The binder covers a largely helical patch on ATP synthase subunit delta from Protochlamydia, where leucine, isoleucine and phenylalanine side chains lie among charged ones.

Target sequence: MIAKGVSLRYSKALVDIATNPEQIKSHLLALEEFVGILETIPKLKELLFDPHLSTLTKKSILQRLFKDRLDETILNFLFVLIEKNRFKYIVDIRKEYHRLAKKRLGILEVRLLTAVSVSDIPQEKVRIKLQKTYQKEVEIQNVVNPDIVGGMILIMDHQIFDNSVKKRLAKLKVSLLTAKV

Starting minibinder, 75 residues: MSPRHRRRVEEGETALNVHIVWVELLKLFKKKAKKAAKGGSPAAIRNYRNYKRMYKREKKRLKRAKKAQKAFVAQ

In silico complex, binder last:
């Protein structure tokens, strides 16, 4: 509860620093890269979380390792987290930032569940239809689930569409609505 | 152990740990550069060779730094 509120506040602040969509994309990539490095190099996490190291020392370590290798805005953001003793929330901050950044960019992330893998051409057709329907850029990830009986399932921001059944019901509903003139 | 010696031991261990992280980071950069070089671009191949060279050099320097720190702690 408290950690989620803190993570949201810092993530909002980082989104608000960006002045255009290209900065949001750059900051998103840099933050994702940094957290990925933390997860890949446990010794770095140990150093940055060590309560016996001063904030000055931790900032010096980050500067030495990442100067000119990490986006300057992201590096400065990490310095602020260290100064405020909020670095422990870095993974949660990245998670919330990813969500807010994609929302600000107008990108709808969609998982496409199918019984078998779907090639690029059918995926592109679905992406185009979703883009027209929702007026947003759409990114699709195909996830194979052999237990699906025909058709596909779309997962978008906690919404589920069973296209094989829902499409037939949607056609009937639209027909009835247009007949009500 | 004197307070001065203890402080210098701790500073040396921190510097060694930072060097360990640098070597691991170079290993990660080398791996990423190797993947990019599979495309055959001369620039990507040079970048991979540079990271490979840096990684090997810093790995050797780290081995010597570990030996020196161990000897200093034993004083």

The binder's first helix lies across the target's hydrophobic Ile37, Ile41, Leu44, Leu47, Ile61, Leu65 and Phe66, and also reaches Glu33, Thr40, Lys43 and Arg69. All structures and mutation effects here are inferred from computer predictions, not measured. Each variant is made from the parent sequence, meaning the best design so far.

## Position 17

Problem: The binder's Asn17 rests against target Lys43 and Leu47. How does p.Asn17Gly stack up against the parent sequence?

Solution: Far behind it in predicted binding, with no reliable placement on the target. Glycine removes the side chain and loosens helices, which this parent may have too little other support to absorb.

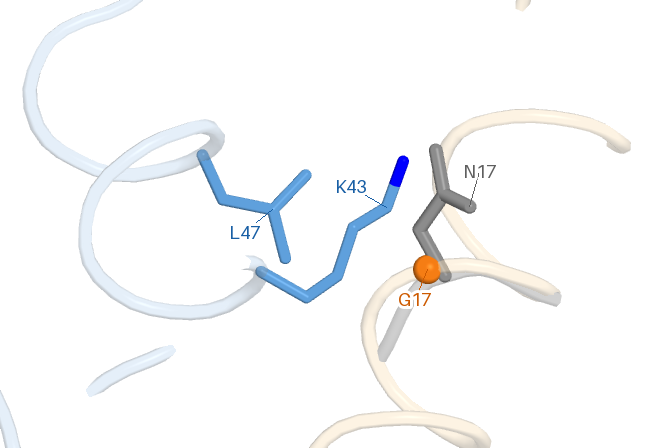
Close-up of p.Asn17Gly, with the old side chain gray, the new residue orange, and target Lys43 and Leu47 blue. Here and below, any dashes link polar atoms that lie close in one sampled model; the discussion ignores those that don't recur across predictions.

## Positions 17 and 24

Problem: Binder Asn17 meets target Lys43 and Leu47, while Glu24 lies against target Ile41. Determine whether p.Asn17Tyr/p.Glu24Ile retains, exceeds or falls short of the parent's binding.

Solution: It is predicted to fall far short. No dependable pose emerges. A bulky ring or a branched isoleucine may fit poorly, but their effects cannot be separated.

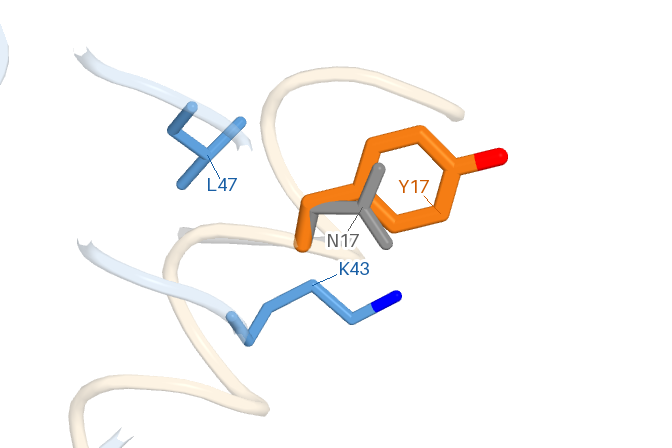
Mutation p.Asn17Tyr beside target Lys43 and Leu47, with the variant laid onto the parent's pose.

## Position 32

Problem: Binder Lys32 forms a salt bridge with target Glu33. Does p.Lys32Gly improve binding?

Solution: No, modelled binding is worse, and the binder's position becomes uncertain. Losing the charge pair, weakening the helix, or both could be responsible.

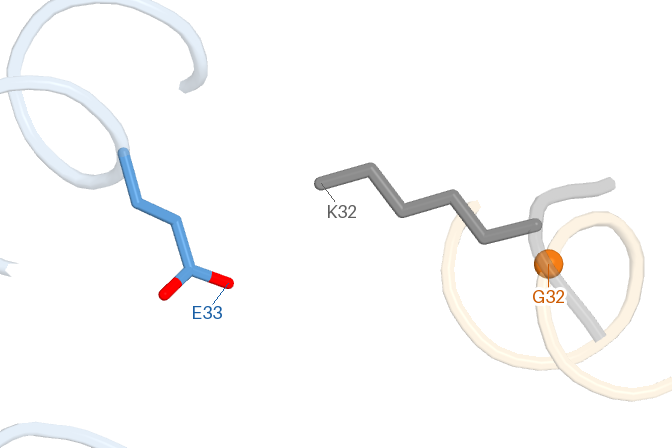
Mutation p.Lys32Gly beside target Glu33.

## Positions 18 and 22

Problem: Binder Val18 touches target Ile61, and Trp22 covers target Leu65 and Arg69. Is p.Val18Trp/p.Trp22Leu worth making?

Solution: Probably not; binding is predicted to fall steeply. The binder finds no convincing placement. Moving the large ring one helical turn may crowd one site while underfilling the other.

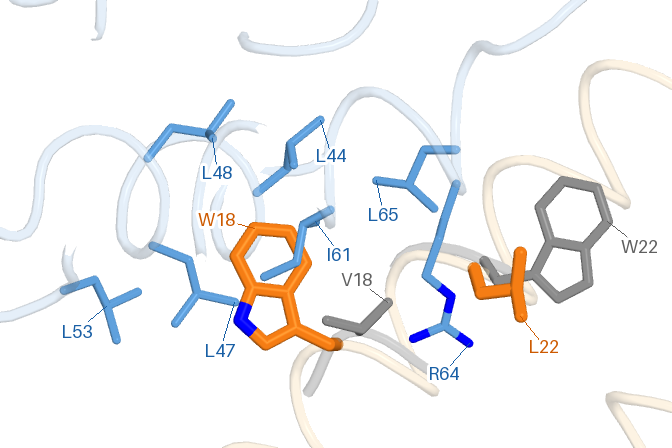
Mutations p.Val18Trp/p.Trp22Leu among target residues including Leu47, Ile61 and Leu65.

## Positions 14 and 25

Problem: Binder Thr14 grazes target Leu53, and Leu25 nestles among target Ile37, Ile41 and Phe66. Is p.Thr14Arg/p.Leu25Pro expected to keep, gain or lose binding?

Solution: It is expected to lose a great deal, and its pose is unresolved. Proline interrupts helical hydrogen bonding, making it a plausible culprit, though the arginine may contribute.

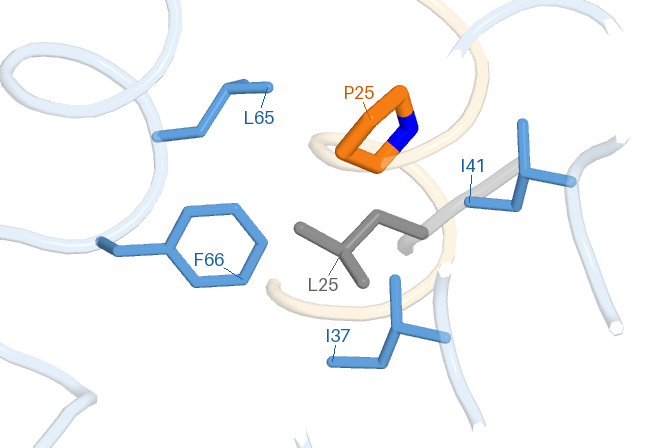
Mutation p.Leu25Pro beside target Ile37, Ile41, Leu65 and Phe66.

## Positions 18 and 32

Problem: Binder Val18 contacts target Ile61, and Lys32 pairs with target Glu33. How does p.Val18Gln/p.Lys32Arg compare with the parent sequence?

Solution: Far behind it in computed binding, without a trustworthy pose. Arginine keeps the positive charge, so suspicion leans toward polar glutamine at a hydrophobic contact, although neither mutation is tested alone.

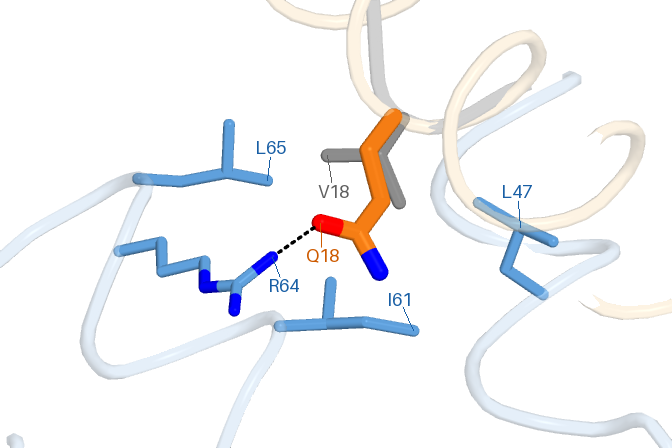
Mutation p.Val18Gln beside target Leu47, Ile61, Arg64 and Leu65.

## Positions 25 and 32

Problem: Binder Leu25 fits against target Ile37, Ile41 and Phe66, while Lys32 bridges to target Glu33. Determine whether p.Leu25Tyr/p.Lys32Tyr retains, exceeds or falls short of the parent's binding.

Solution: It falls far short in the prediction, and no clear arrangement results. Tyrosine may be too large at 25, and it cannot supply a positive charge at 32.

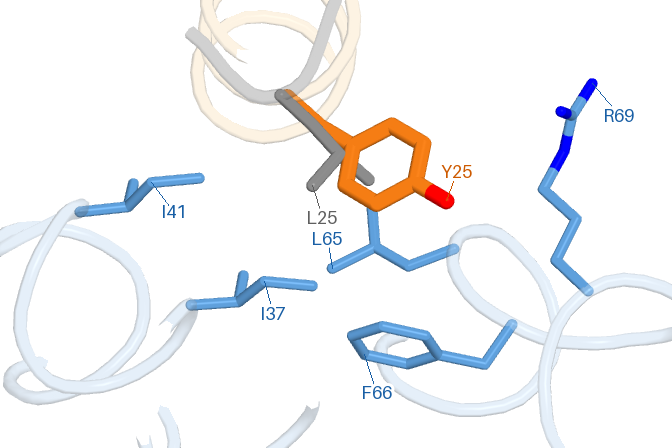
Mutation p.Leu25Tyr among target residues including Ile37, Ile41 and Phe66.

## Positions 18 and 20

Problem: Binder Val18 sits on target Ile61, and Ile20 just brushes target Lys43. Does p.Val18Leu/p.Ile20Gln improve binding?

Solution: No, predicted binding weakens, and the placement is unreliable. Leucine is still hydrophobic, so shape may matter at 18, or Ile20 may contribute more than its faint contact suggests.

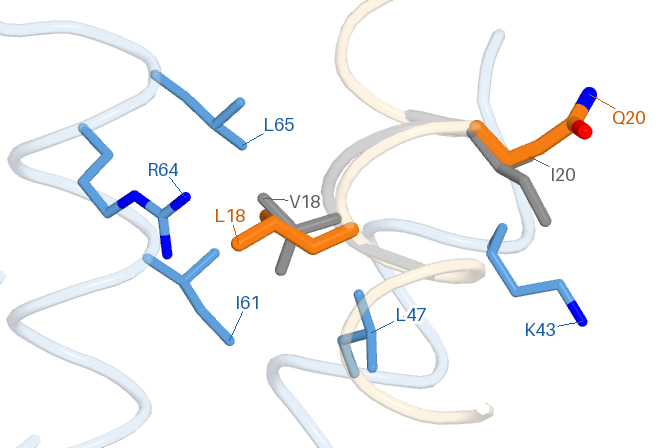
Mutations p.Val18Leu/p.Ile20Gln among target residues including Lys43, Ile61 and Leu65.

## Positions 21 and 24

Problem: Binder Val21 is surrounded by target Ile41, Lys43, Leu44 and Leu65, and Glu24 shares the Ile41 contact. Is p.Val21Leu/p.Glu24Asp worth a try?

Solution: Probably not; a large drop in binding is predicted, with no settled pose. Both mutations are conservative, but leucine may overfill a snug site, while aspartate has less reach and favors helices less than glutamate.

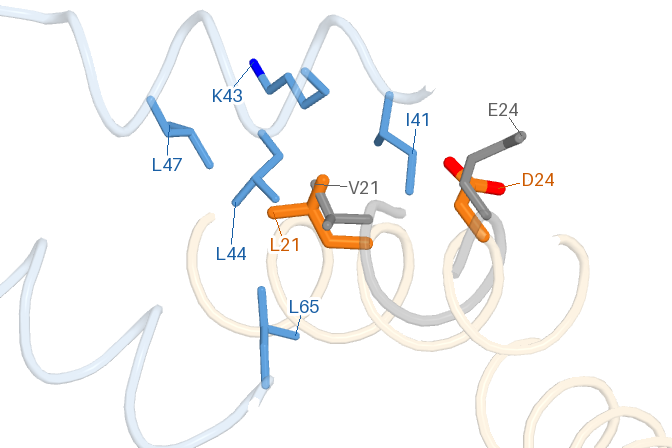
Mutations p.Val21Leu/p.Glu24Asp among target residues including Ile41, Leu44 and Leu65.

## Position 14

Problem: Binder Thr14 scarcely reaches Leu53, in a target loop. Should we expect p.Thr14Ile to keep, gain or lose binding?

Solution: A gain is expected. Ile14 now packs against Leu53, probably because replacing a hydroxyl with a larger hydrocarbon group suits the leucine. This variant becomes the parent sequence.

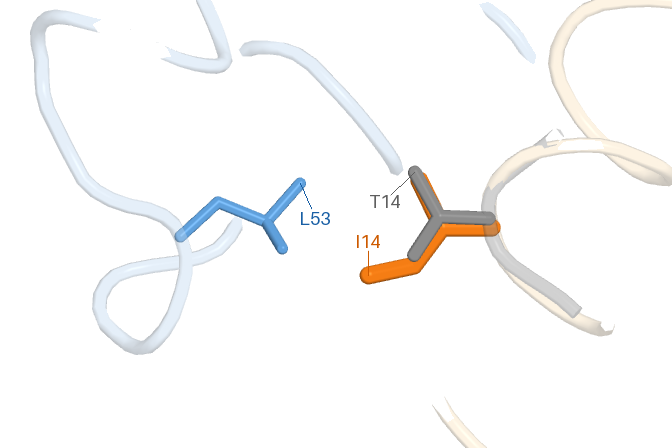
Mutation p.Thr14Ile beside target Leu53.

## Position 29

Problem: Binder Phe29 lies against Arg69, in a target loop. How does p.Phe29Trp stack up against the parent sequence?

Solution: Ahead of it in predicted binding. Trp29 keeps the same partner, and its broader, electron-rich ring may offer arginine a better surface. The mutation is carried forward.

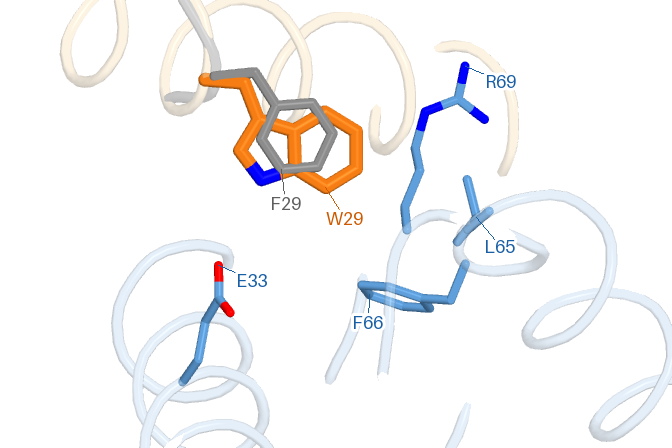
Mutation p.Phe29Trp beside target Glu33, Leu65, Phe66 and Arg69.

## Positions 5 and 51

Problem: Neither His5, in the binder's first helix, nor Tyr51, in its second, touches the target consistently. Determine whether p.His5Lys/p.Tyr51Leu retains, exceeds or falls short of the parent's binding.

Solution: It is predicted to exceed it. Lys5 has no steady partner, Leu51 only skims target Arg69, and binder Trp22 loses its Arg69 contact. These contacts do not explain the gain. Both mutations join the parent sequence.

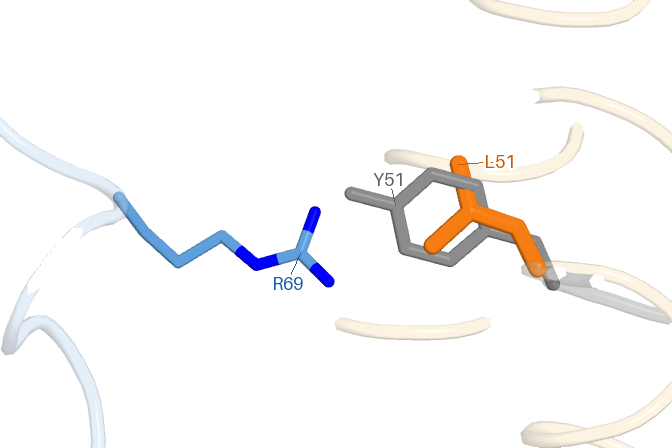
Mutation p.Tyr51Leu beside target Arg69.

## Positions 22 and 25

Problem: Binder Trp22 now rests on target Leu65, and Leu25 on target Ile37, Ile41, Leu65 and Phe66. Does p.Trp22Tyr/p.Leu25Val improve binding?

Solution: No, computed binding is worse. Tyr22 still meets Leu65, but Val25 keeps only Ile41. Binder Ile20 and Trp29 pick up target Lys43 and Ile37 respectively, while Lys32 loses its salt bridge to target Glu33. Valine is plausibly too short for this hydrophobic cluster, though the tyrosine may share the cost.

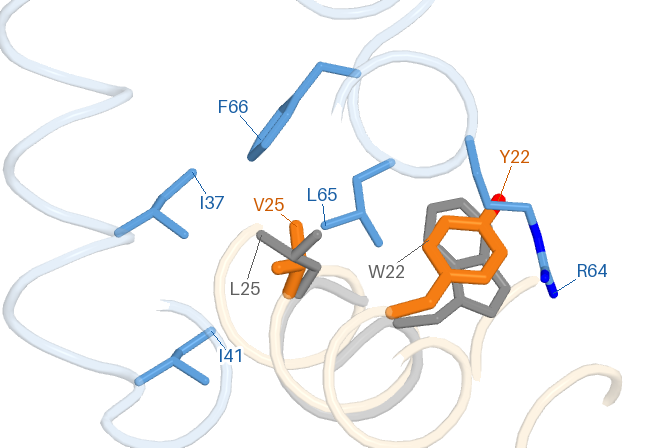
Mutations p.Trp22Tyr/p.Leu25Val among target residues including Ile37, Ile41, Leu65 and Phe66.

## Positions 17 and 22

Problem: Binder Asn17 touches target Lys43 and Leu47, and Trp22 touches target Leu65. Is p.Asn17Trp/p.Trp22Val worth it?

Solution: Probably not; binding is predicted to fall sharply. The binder shifts, putting Trp17 on target Leu53 and Thr57, and Val22 on target Ile61, Arg64 and Leu65. Binder Val18 reaches target Ser60, and His19 packs against and hydrogen-bonds to target Arg64. However, binder Ile14 leaves Leu53, and Val21 leaves target Ile41 and Lys43. The new contacts apparently cannot replace that packing.

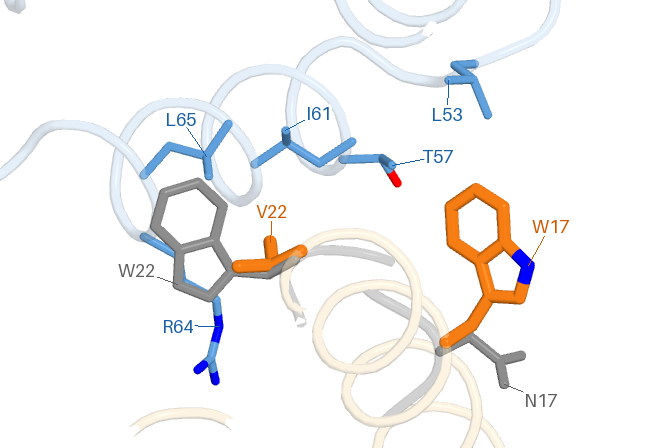
Mutations p.Asn17Trp/p.Trp22Val beside target Leu53, Thr57, Ile61, Arg64 and Leu65, with the old binder laid onto the new pose.

## Position 29 again

Problem: In the current parent, binder Trp29 contacts target Phe66 and Arg69. Is p.Trp29Phe expected to keep, gain or lose binding?

Solution: A large loss is expected. Phe29 holds on to Arg69 but misses Phe66, which supports the idea that this site rewards the larger ring.

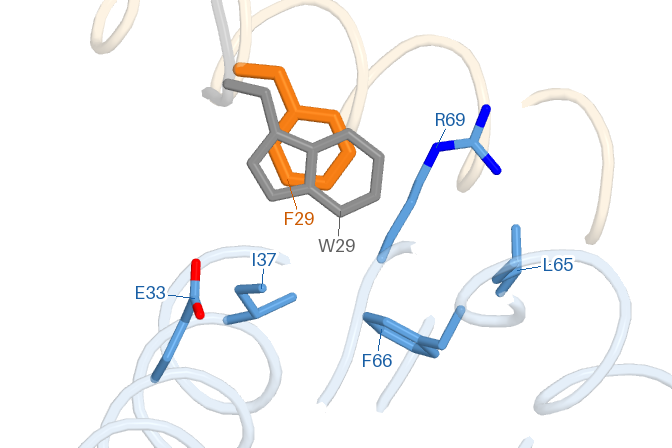
Mutation p.Trp29Phe among target residues including Phe66 and Arg69.

## Positions 10 and 17

Problem: Binder Glu10 has no consistent target contact, while Asn17 lies against target Lys43 and Leu47. How does p.Glu10Arg/p.Asn17Gly compare with the parent sequence?

Solution: Ahead of it in modelled binding. Arg10 hydrogen-bonds to the backbone of target His52. Gly17 only grazes Lys43 and Leu47, while binder Ile20 settles against Lys43. Glycine alone fares very poorly in the starting design, so the new hydrogen bond or the intervening mutations may make it tolerable here. Both mutations are kept, and neither can be credited separately.

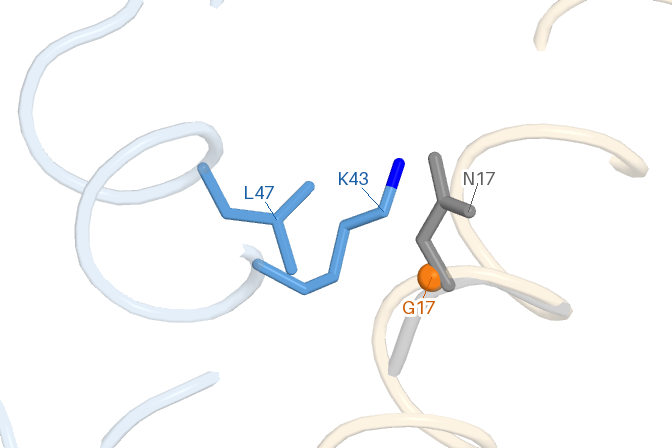
Mutation p.Asn17Gly beside target Lys43 and Leu47.

## What this target wants

The best design overall is: MSPRKRRRVREGEIALGVHIVWVELLKLWKKKAKKAAKGGSPAAIRNYRNLKRMYKREKKRLKRAKKAQKAFVAQ

It carries p.His5Lys/p.Glu10Arg/p.Thr14Ile/p.Asn17Gly/p.Phe29Trp/p.Tyr51Leu and is predicted to bind far better than the start, with a confidently modelled interface.

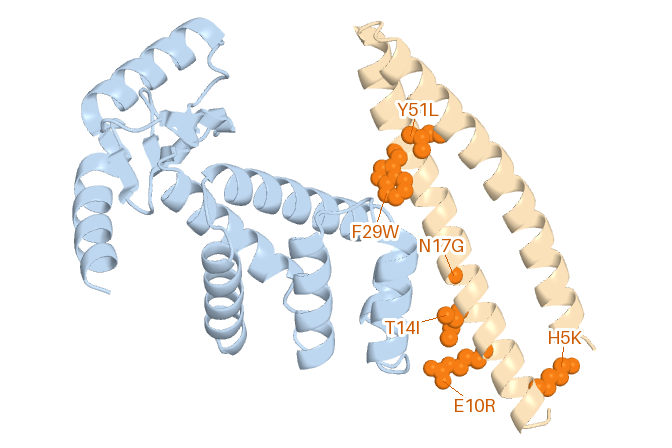
The whole final complex, with the target pale blue, the binder pale orange, and side chains that differ from the start as orange spheres.

The predictions favor a helix with a closely fitted hydrophobic face. At its center, binder Val21 meets target Ile41, Lys43, Leu44 and Leu65, and Leu25 meets target Ile37, Ile41, Leu65 and Phe66. Binder Val18 and Trp22 together cover target Ile61 and Leu65, while Glu24 and Leu28 flank target Ile41.

Toward the ends, the predictions favor isoleucine at 14 against target Leu53 and tryptophan at 29 against target Arg69, each supported by a single mutation. Arginine at 10, reaching the target backbone, is supported only as part of a pair, as are Lys5, Gly17 and Leu51. Every variant replacing binder Lys32 fares worse, although its salt bridge is not among the final model's main contacts.

The predictions argue against larger or polar residues at 18, extra bulk at 21, aromatic rings at 17, smaller residues at 22, and proline, tyrosine or valine at 25. These cautions come from paired mutations, so each is tentative, but together they suggest that a side chain here needs a matching size and shape as well as suitable chemistry.